# An antibody Fv against a polar surface of an Actinomycetota protein

A phenylalanine in a loop was the only aromatic residue at this site, a surface otherwise rich in carboxylates and serines. The target was an unannotated protein from an Actinomycetota bacterium, possibly a single domain of it.

Target: MNADLVAAAIGGALRADSVIFLTDVDGIYRKWPDKSSIIDEISVEDLKSIENSFTDGMIPKVKAAINAIDSGAFSVRITNGTKLDAVLDALDNRGGTVVVA

Starting Fv: VH: EVQLQESGPSLVKPSQTLSLTCSVTGDSITYHTWSWIRKFPGNKLEYMGYIYLSGSTNYHPSLKSRISITRDTSKNQYYLQLNSVTTEDTATYYCARTGGGYWGQGTSVTVSS VL: DIVLTQSPATLSVTPGDSVSLSCRASQSVGGYLHWYQQKSHESPRLLIKYASTLMSGIPSRFSGSGSGTDFTLSINSVETEDFGMYFCQQTKNKPKTFGGGTKLEIK

Predicted starting complex, target first:
């Protein structure tokens, strides 16, 4: 797990079954550093099926997202915790990559 | 800019196979999940299925015996095949990127003898 | 399959009216309920994702609320460009399903 990876359970308006991971990247890249390759939404089963295709710093983020879903979350949003706009967007269910059960 | 364009026949005879192509520009089809949706006369929408980043698929249970979604990553295209069509398959067919933000223009398909 | 029931089927209004469109799910979908607009001869347009998140470029007169089984799309002061079909969609359970739609038409 990267040092800037932070997990949070968000209830109320965002639902108790979701988690936000604050990381050092804008989302999960299919092909770093191509921003158009940031996955906007992916099922956990599809993410597992391509897990071994990720390299570099994406692997810990992918593994953390899968583990959160397997541990009971319905969704995990991965976003850039170093950017205030990205954090605020994530709290409003915007941006980053969403992994869903 | 991501753009999707459906292409294929506008008329198909009953019992034949409907084949449609979605051509994608401005994005790689290997980066996202892609879907086929159809709108029947009377404005009913049905999510037919999708093809995952891995190339595996998920289909609406009612279509599972007759539907196939495939892709050609070298052409940046993905495809719908619907076997053994009837007049009840008459609809406007859309390709879309999963998540709902990008849709093709839609292509009208009539199944008639 | 999760059935989404939209009501009313048709809503006739004069521009300037404020309206609410209902979507009821046959079982809880949490917050995984989305709203689309479709005008004649156009593709569906995503208005609201996750019950209440307004998509970029969508006028602020649109808003969404609800969770679980009962959801509402509200349009404050309907404009002539708003007439058309409105669909809700759930993505909590497979298969993903749409509601039957509400037609918003000029009175």
């Amino acid at each position: 797990m990267n040092a800037d990876l932070v997990a949070a359970a968000i209830g109320g308006a965002l639902r108790a079954d979701s988690v936000i991971f604050l990381t050092d990247v804008d989302g999960i890249y299919r092909k770093w550093p191509d921003k158009s390759s940031i996955i906007d939404e992916i099922s956990v089963e599809d993410l597992k099926s391509i897990e071994n295709s990720f390299t570099d710093g994406m692997i810990p983020k992918v593994k953390a997202a899968i583990n959160a879903i397997d541990s009971g979350a319905f969704s995990v949003r991965i976003t850039n915790g170093t950017k205030l706009d990205a954090v605020l967007d994530a709290l409003d269910n915007r941006g980053g990559t969403v992994v869903v059960a | 800019e991501v753009q999707l364009q459906e292409s294929g026949p506008s008329l198909v005879k009953p019992s034949q196979t409907l084949s449609l192509t979605c051509s994608v520009t401005g994005d790689s089809i290997t980066y996202h999940t892609w879907s086929w949706i159809r709108k029947f006369p009377g404005n009913k929408l049905e999510y037919m299925g999708y093809i995952y980043l891995s190339g595996s698929t998920n289909y609406h249970p009612s279509l599972k015996s007759r539907i196939s979604i495939t892709r050609d990553t070298s052409k940046n295209q993905y495809y719908l095949q619907l076997n053994s069509v009837t007049t009840e398959d008459t609809a406007t067919y859309y390709c879309a990127r999963t998540g709902g933000g990008y849709w093709g223009q839609g292509t009208s398909v009539t199944v008639s003898s | 399959d999760i059935v989404l029931t939209q009501s009313p089927a048709t809503l006739s209004v004069t521009p300037g009216d404020s309206v609410s469109l209902s979507c009821r799910a046959s079982q809880s979908v949490g917050g995984y309920l989305h709203w689309y607009q479709q005008k004649s001869h156009e593709s569906p347009r995503l208005l609201i994702k996750y019950a209440s998140t307004l998509m970029s470029g969508i006028p602020s007169r649109f808003s969404g609320s609800g969770s679980g089984t009962d959801f509402t799309l509200s349009i404050n002061s309907v404009e002539t460009e708003d007439f058309g079909m409105y669909f809700c969609q759930q993505t909590k359970n497979k298969p993903k399903t749409f509601g039957g739609g509400t037609k918003l038409e000029i009175k």

Every structure and outcome here was computed from a model of the interface, and none was measured. Numbering is sequential along each chain. Binder residues carry VH or VL, and the others belong to the target. Each variant was built on the baseline, the best design up to that point.

## CDR-H2 and the light-chain loops

Checked in silico, VH S54N with VL T91I/K94V looked like a major downgrade. VH S54 had hydrogen-bonded to S49, VL K94 had paired with E45, and VL T91 had only grazed F74. Valine cannot keep that salt bridge, but the variant had no reliable docking geometry, so blame could not be assigned.

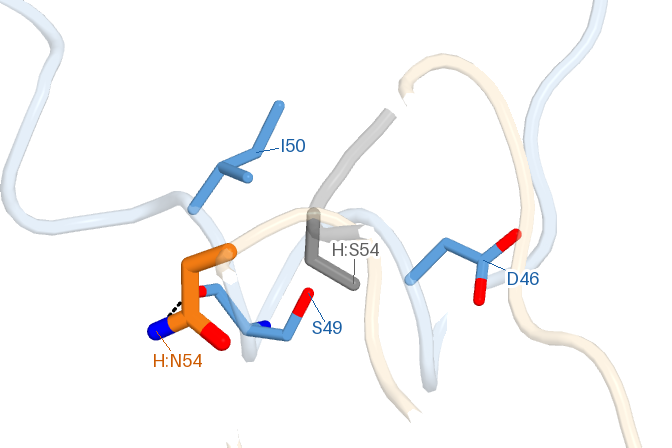
VH S54N beside D46, S49 and I50, with the old side chain gray, the new one orange and target residues blue. In every panel, a dashed line is a polar contact in that particular model; the discussion ignores those that don't recur across predictions.

With VH L53P and VL M55I/K92E, predicted affinity fell steeply, and again the complex was unresolved. VH L53 had packed against I39, I42 and I50 and made a backbone hydrogen bond to D46, while VL M55 had skimmed R94. Proline lacks an amide hydrogen, and glutamate might repel D17, the salt-bridge partner of VL K92. Either could have hurt.

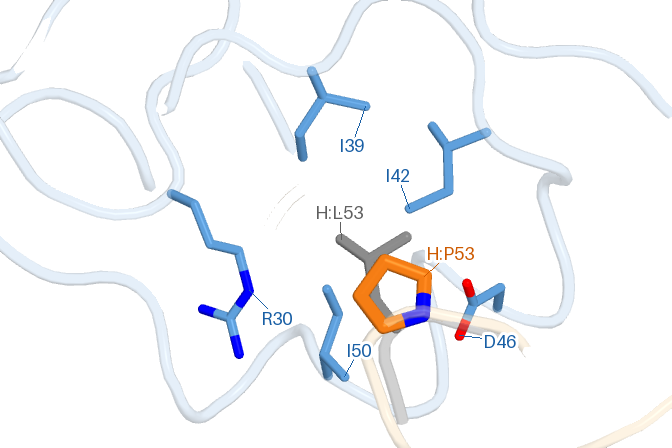
VH L53P laid onto the earlier design's pose, with R30, I39, I42, D46 and I50.

For VL Y50G, the computation gave much weaker binding and no trustworthy pose. The tyrosine had lain against N93. As this was a lone replacement, the side chain appeared important, whether for that packing or for shaping CDR-L2.

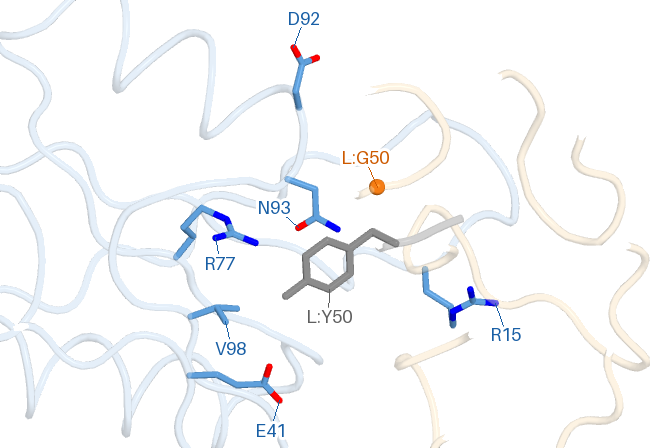
VL Y50G with R15, E41, R77, D92, N93 and V98.

Judged against the baseline, VH Y52N with VL K92N had a looser predicted hold. VH N52 traded the tyrosine's hydrogen bond to E45 for bonds to D46 and S49, while VH L53 and VH S54 lost theirs to those residues. VL N92 kept neither the D17 salt bridge nor the F74 packing.

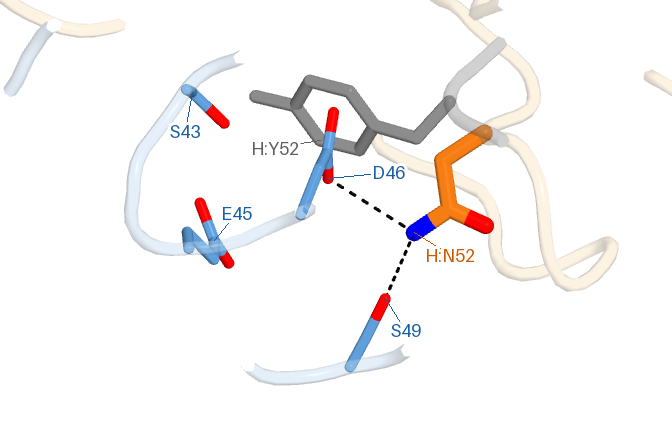
VH Y52N with S43, E45, D46 and S49.

With VH T33S/Y52V, modelled engagement waned. VH V52 still packed on D46 but could not hydrogen-bond to E45, and VH S33 gave up the threonine's faint contact with D46. VH L53 also slipped from I42 and D46, suggesting a less well seated CDR-H2. The starting design remained the baseline.

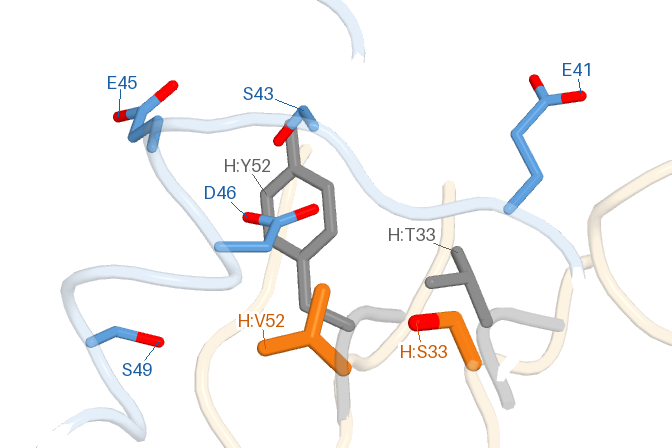
VH T33S/Y52V with E41, S43, E45, D46 and S49.

## CDR-H1 and the interface tyrosines

In silico, VH H32R looked like an upgrade, and it became the baseline. The histidine had only brushed S36 and I38 through D40, whereas arginine hydrogen-bonded to the backbone of S36 and I38. Its length and guanidinium donors presumably brought those carbonyls within reach.

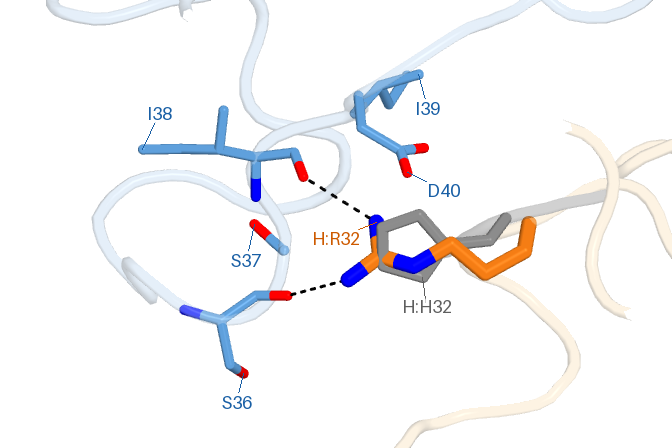
VH H32R with S36, S37, I38, I39 and D40.

Carrying VH Y31N and VL Y50H, the binder was expected to lose much of its affinity. VH Y31 had covered R30, K31, S36 and S37 and hydrogen-bonded to D34, and VL Y50 had rested on N93. With both tyrosines exchanged for smaller residues, no dependable pose emerged.

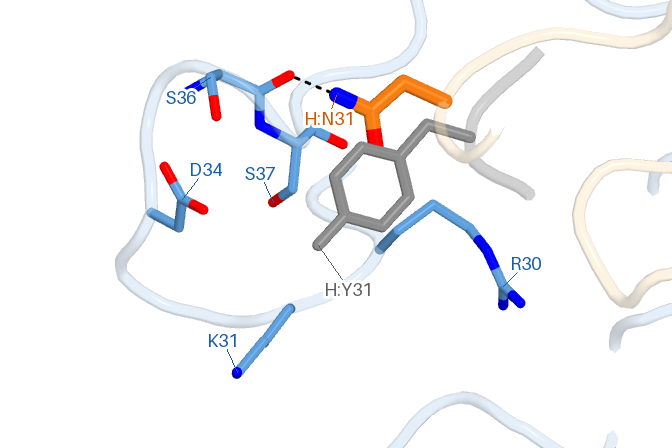
VH Y31N with R30, K31, D34, S36 and S37.

Computed binding for VH S54P with VL Y32F/L54M was far weaker. Proline lost the S49 hydrogen bond and merely skimmed I50. VL F32 packed on F74, S75 and V100 but lacked the hydroxyl that had bonded to D17 and S75, while VL M54 kept the backbone bond to R94. The whole Fv shifted, obscuring the individual effects.

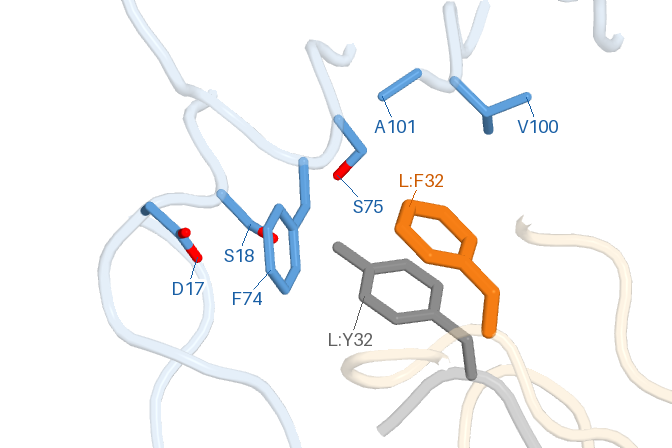
VL Y32F with D17, S18, F74, S75, V100 and A101.

Relative to the baseline, the predicted grip of VL Y50V was much looser. Valine hardly reached N93, and both VL Y32 and VL K92 lost their bonds to D17. Taken with the glycine result, this suggested that the large ring helped seat the light chain.

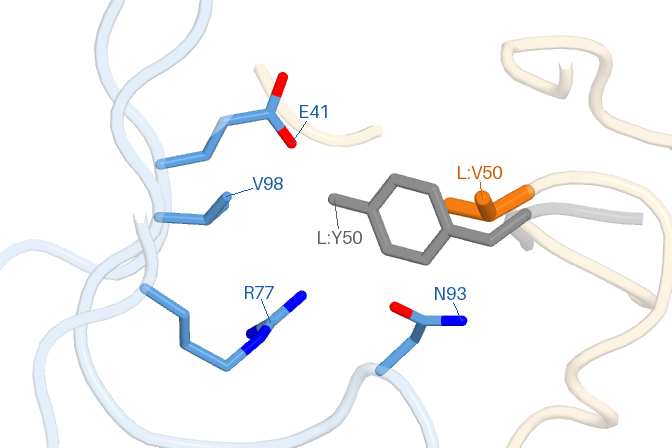
VL Y50V with E41, R77, N93 and V98.

## The center around D40 and E41, and its flanks

With VH T98Y/G99S, modelled engagement intensified, and both replacements joined the baseline. The old residues had made only glancing contact with this acidic stretch. Now tyrosine packed on E41 and serine hydrogen-bonded to D40, already the salt-bridge partner of VH R97. Either or both could have supplied the gain.

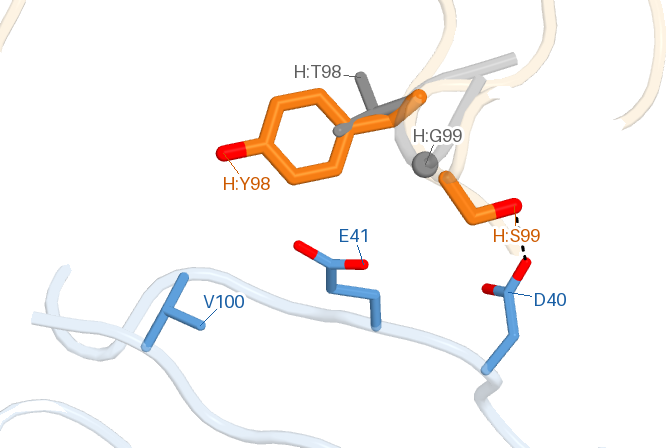
VH T98Y/G99S with D40, E41 and V100.

When modelled, VL L54F/K92R looked like a wash and was not kept. Arginine preserved the D17 salt bridge and F74 packing, and VL F54 retained the bond to R94, as suits a backbone contact. VH Y52 let go of E45 at no evident net cost.

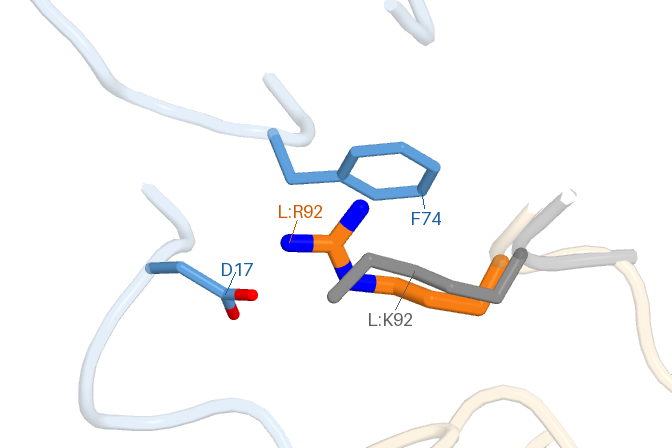
VL K92R with D17 and F74.

For a binder bearing VH Y31R and VL K92N, predicted affinity dropped sharply, with no credible pose. Arginine would bring positive charge to R30 and K31, where the ring had packed, and asparagine could not form the salt bridge to D17. Their contributions could not be separated.

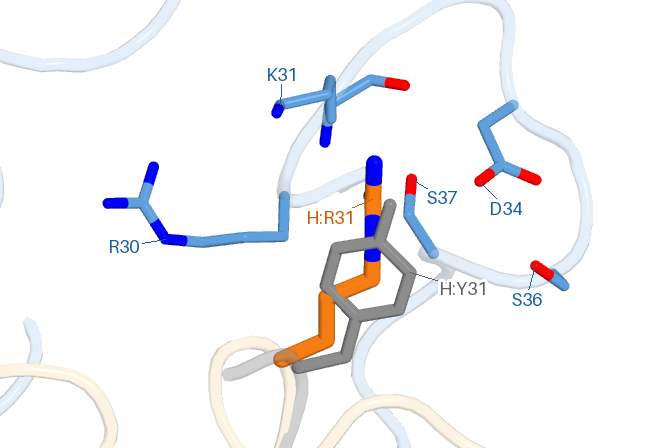
VH Y31R laid onto the earlier design's pose, with R30, K31, D34, S36 and S37.

VH Y98H gave essentially unaltered computed binding, and the tyrosine stayed. Histidine only grazed E41, and the salt bridge from VL K92 to D17 disappeared. Apparently neither that bridge nor close packing on E41 was indispensable.

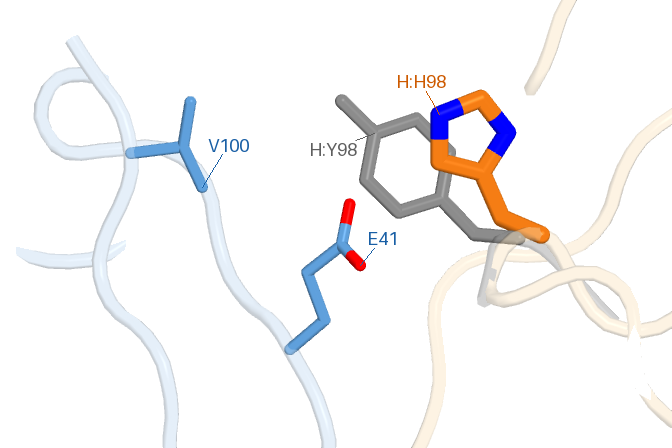
VH Y98H with E41 and V100.

Set against the baseline, VH R32E/Y98W had a far looser predicted hold. Tryptophan spread across E41, I42, S43 and V100, but glutamate could not donate hydrogen bonds to the S36 and I38 backbone and ended up brushing the like-charged E41. VH S54 also lost its bonds to D46. Broader packing thus did not ensure a better design.

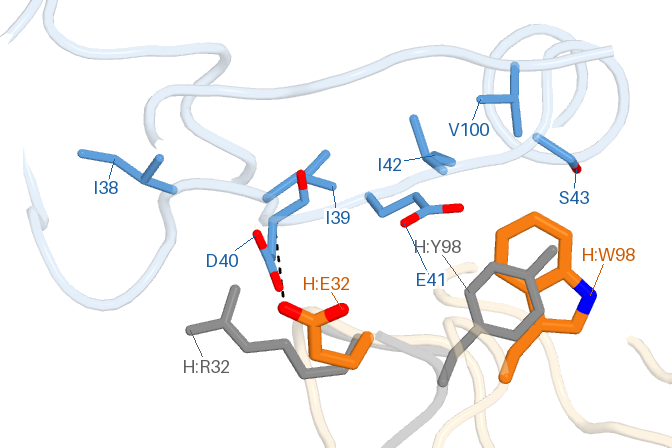
VH R32E/Y98W with I38, I39, D40, E41, I42, S43 and V100.

With VH R32V alone, modelled engagement waned dramatically. Valine lost the bonds to the target backbone and only grazed R30, while VH Y31 came away from K31, S36 and S37. The arginine therefore seemed to hold its neighbor in place as well.

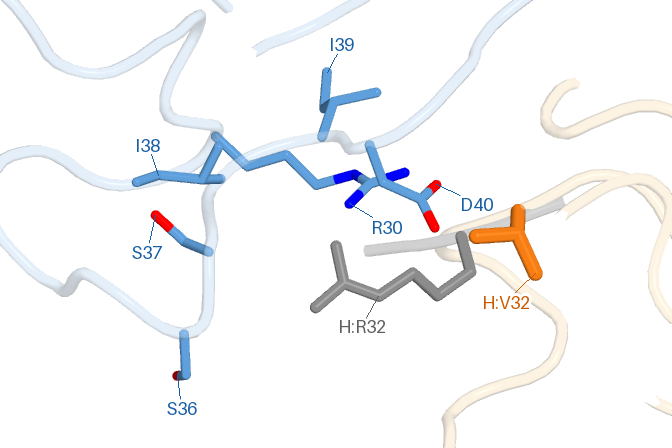
VH R32V with R30, S36, S37, I38, I39 and D40.

## The isoleucine patch and its rim

Checked in silico, VH Y52N/L53I with VL L54R looked like an upgrade, and all were carried forward. VH N52 packed on D46 but gave up E45. VH I53 matched leucine's contacts with R30, I39, I42, I50 and D46, and VL R54 kept the backbone bond to R94. These contacts did not explain the gain, and VH Y52N had earlier appeared in a losing combination.

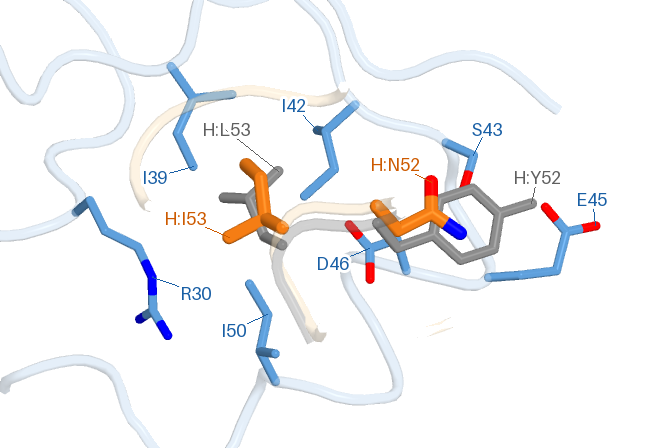
VH Y52N/L53I with R30, I39, I42, S43, E45, D46 and I50.

With VH Y31D/I53L, expected affinity fell, so the baseline stood. Aspartate formed a salt bridge with K31 and still packed on R30 and S37, but left S36. VH L53 kept the hydrophobic packing, though it and VH S54 lost their hydrogen bonds to D46. New bonds to D46 from VH Y50 and VH N52 apparently did not compensate.

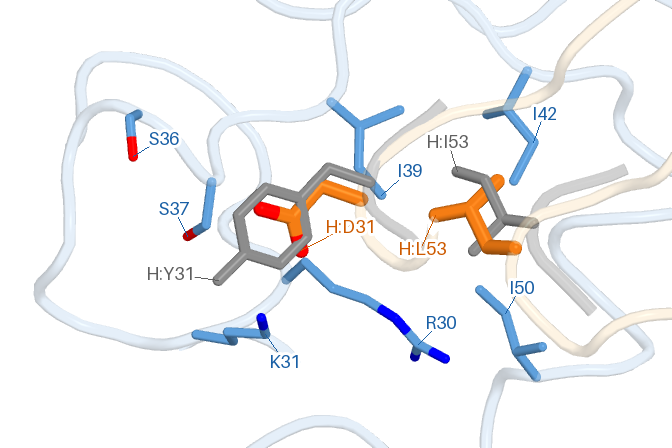
VH Y31D/I53L with R30, K31, S36, S37, I39, I42 and I50.

## What the site favored

The best design carried VH H32R/Y52N/L53I/T98Y/G99S and VL L54R. It had a confidently modelled interface and was predicted to bind far better than the start.

Final Fv: VH: EVQLQESGPSLVKPSQTLSLTCSVTGDSITYRTWSWIRKFPGNKLEYMGYINISGSTNYHPSLKSRISITRDTSKNQYYLQLNSVTTEDTATYYCARYSGGYWGQGTSVTVSS VL: DIVLTQSPATLSVTPGDSVSLSCRASQSVGGYLHWYQQKSHESPRLLIKYASTRMSGIPSRFSGSGSGTDFTLSINSVETEDFGMYFCQQTKNKPKTFGGGTKLEIK

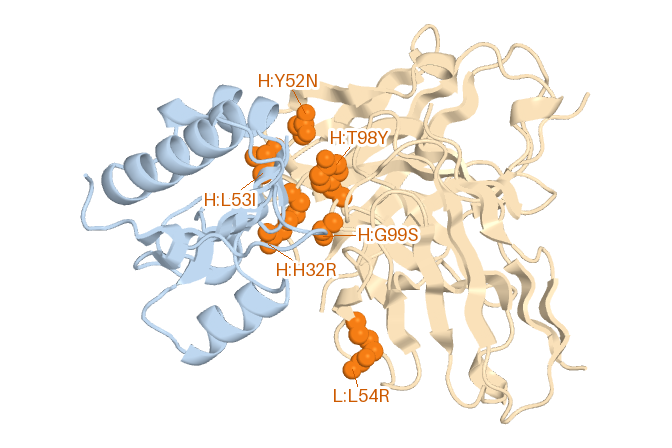
The final complex, with the target pale blue, the binder pale orange and side chains that differ from the start as orange spheres.

The predictions most clearly favored arginine at VH 32, bonding to the S36 and I38 backbone, and tyrosine at VL 50, against N93. Evidence from combined replacements supported tyrosine at VH 31 over R30 and K31, an aliphatic residue at VH 53 on the isoleucine patch, and serine at VH 54 near D46. It also supported tyrosine at VL 32 and lysine or arginine at VL 92, beside F74 and D17.

In the center, the favored design met D40 with VH R97 and VH S99, and E41 with VL K49 and a ring at VH 98, where histidine served about as well as tyrosine. VL 54 bonded through its backbone and appeared tolerant. The predictions argued against shrinking VL Y50 or VH R32 and, less directly, against replacing VH Y31, putting proline in CDR-H2, or placing acidic side chains near the target's carboxylates.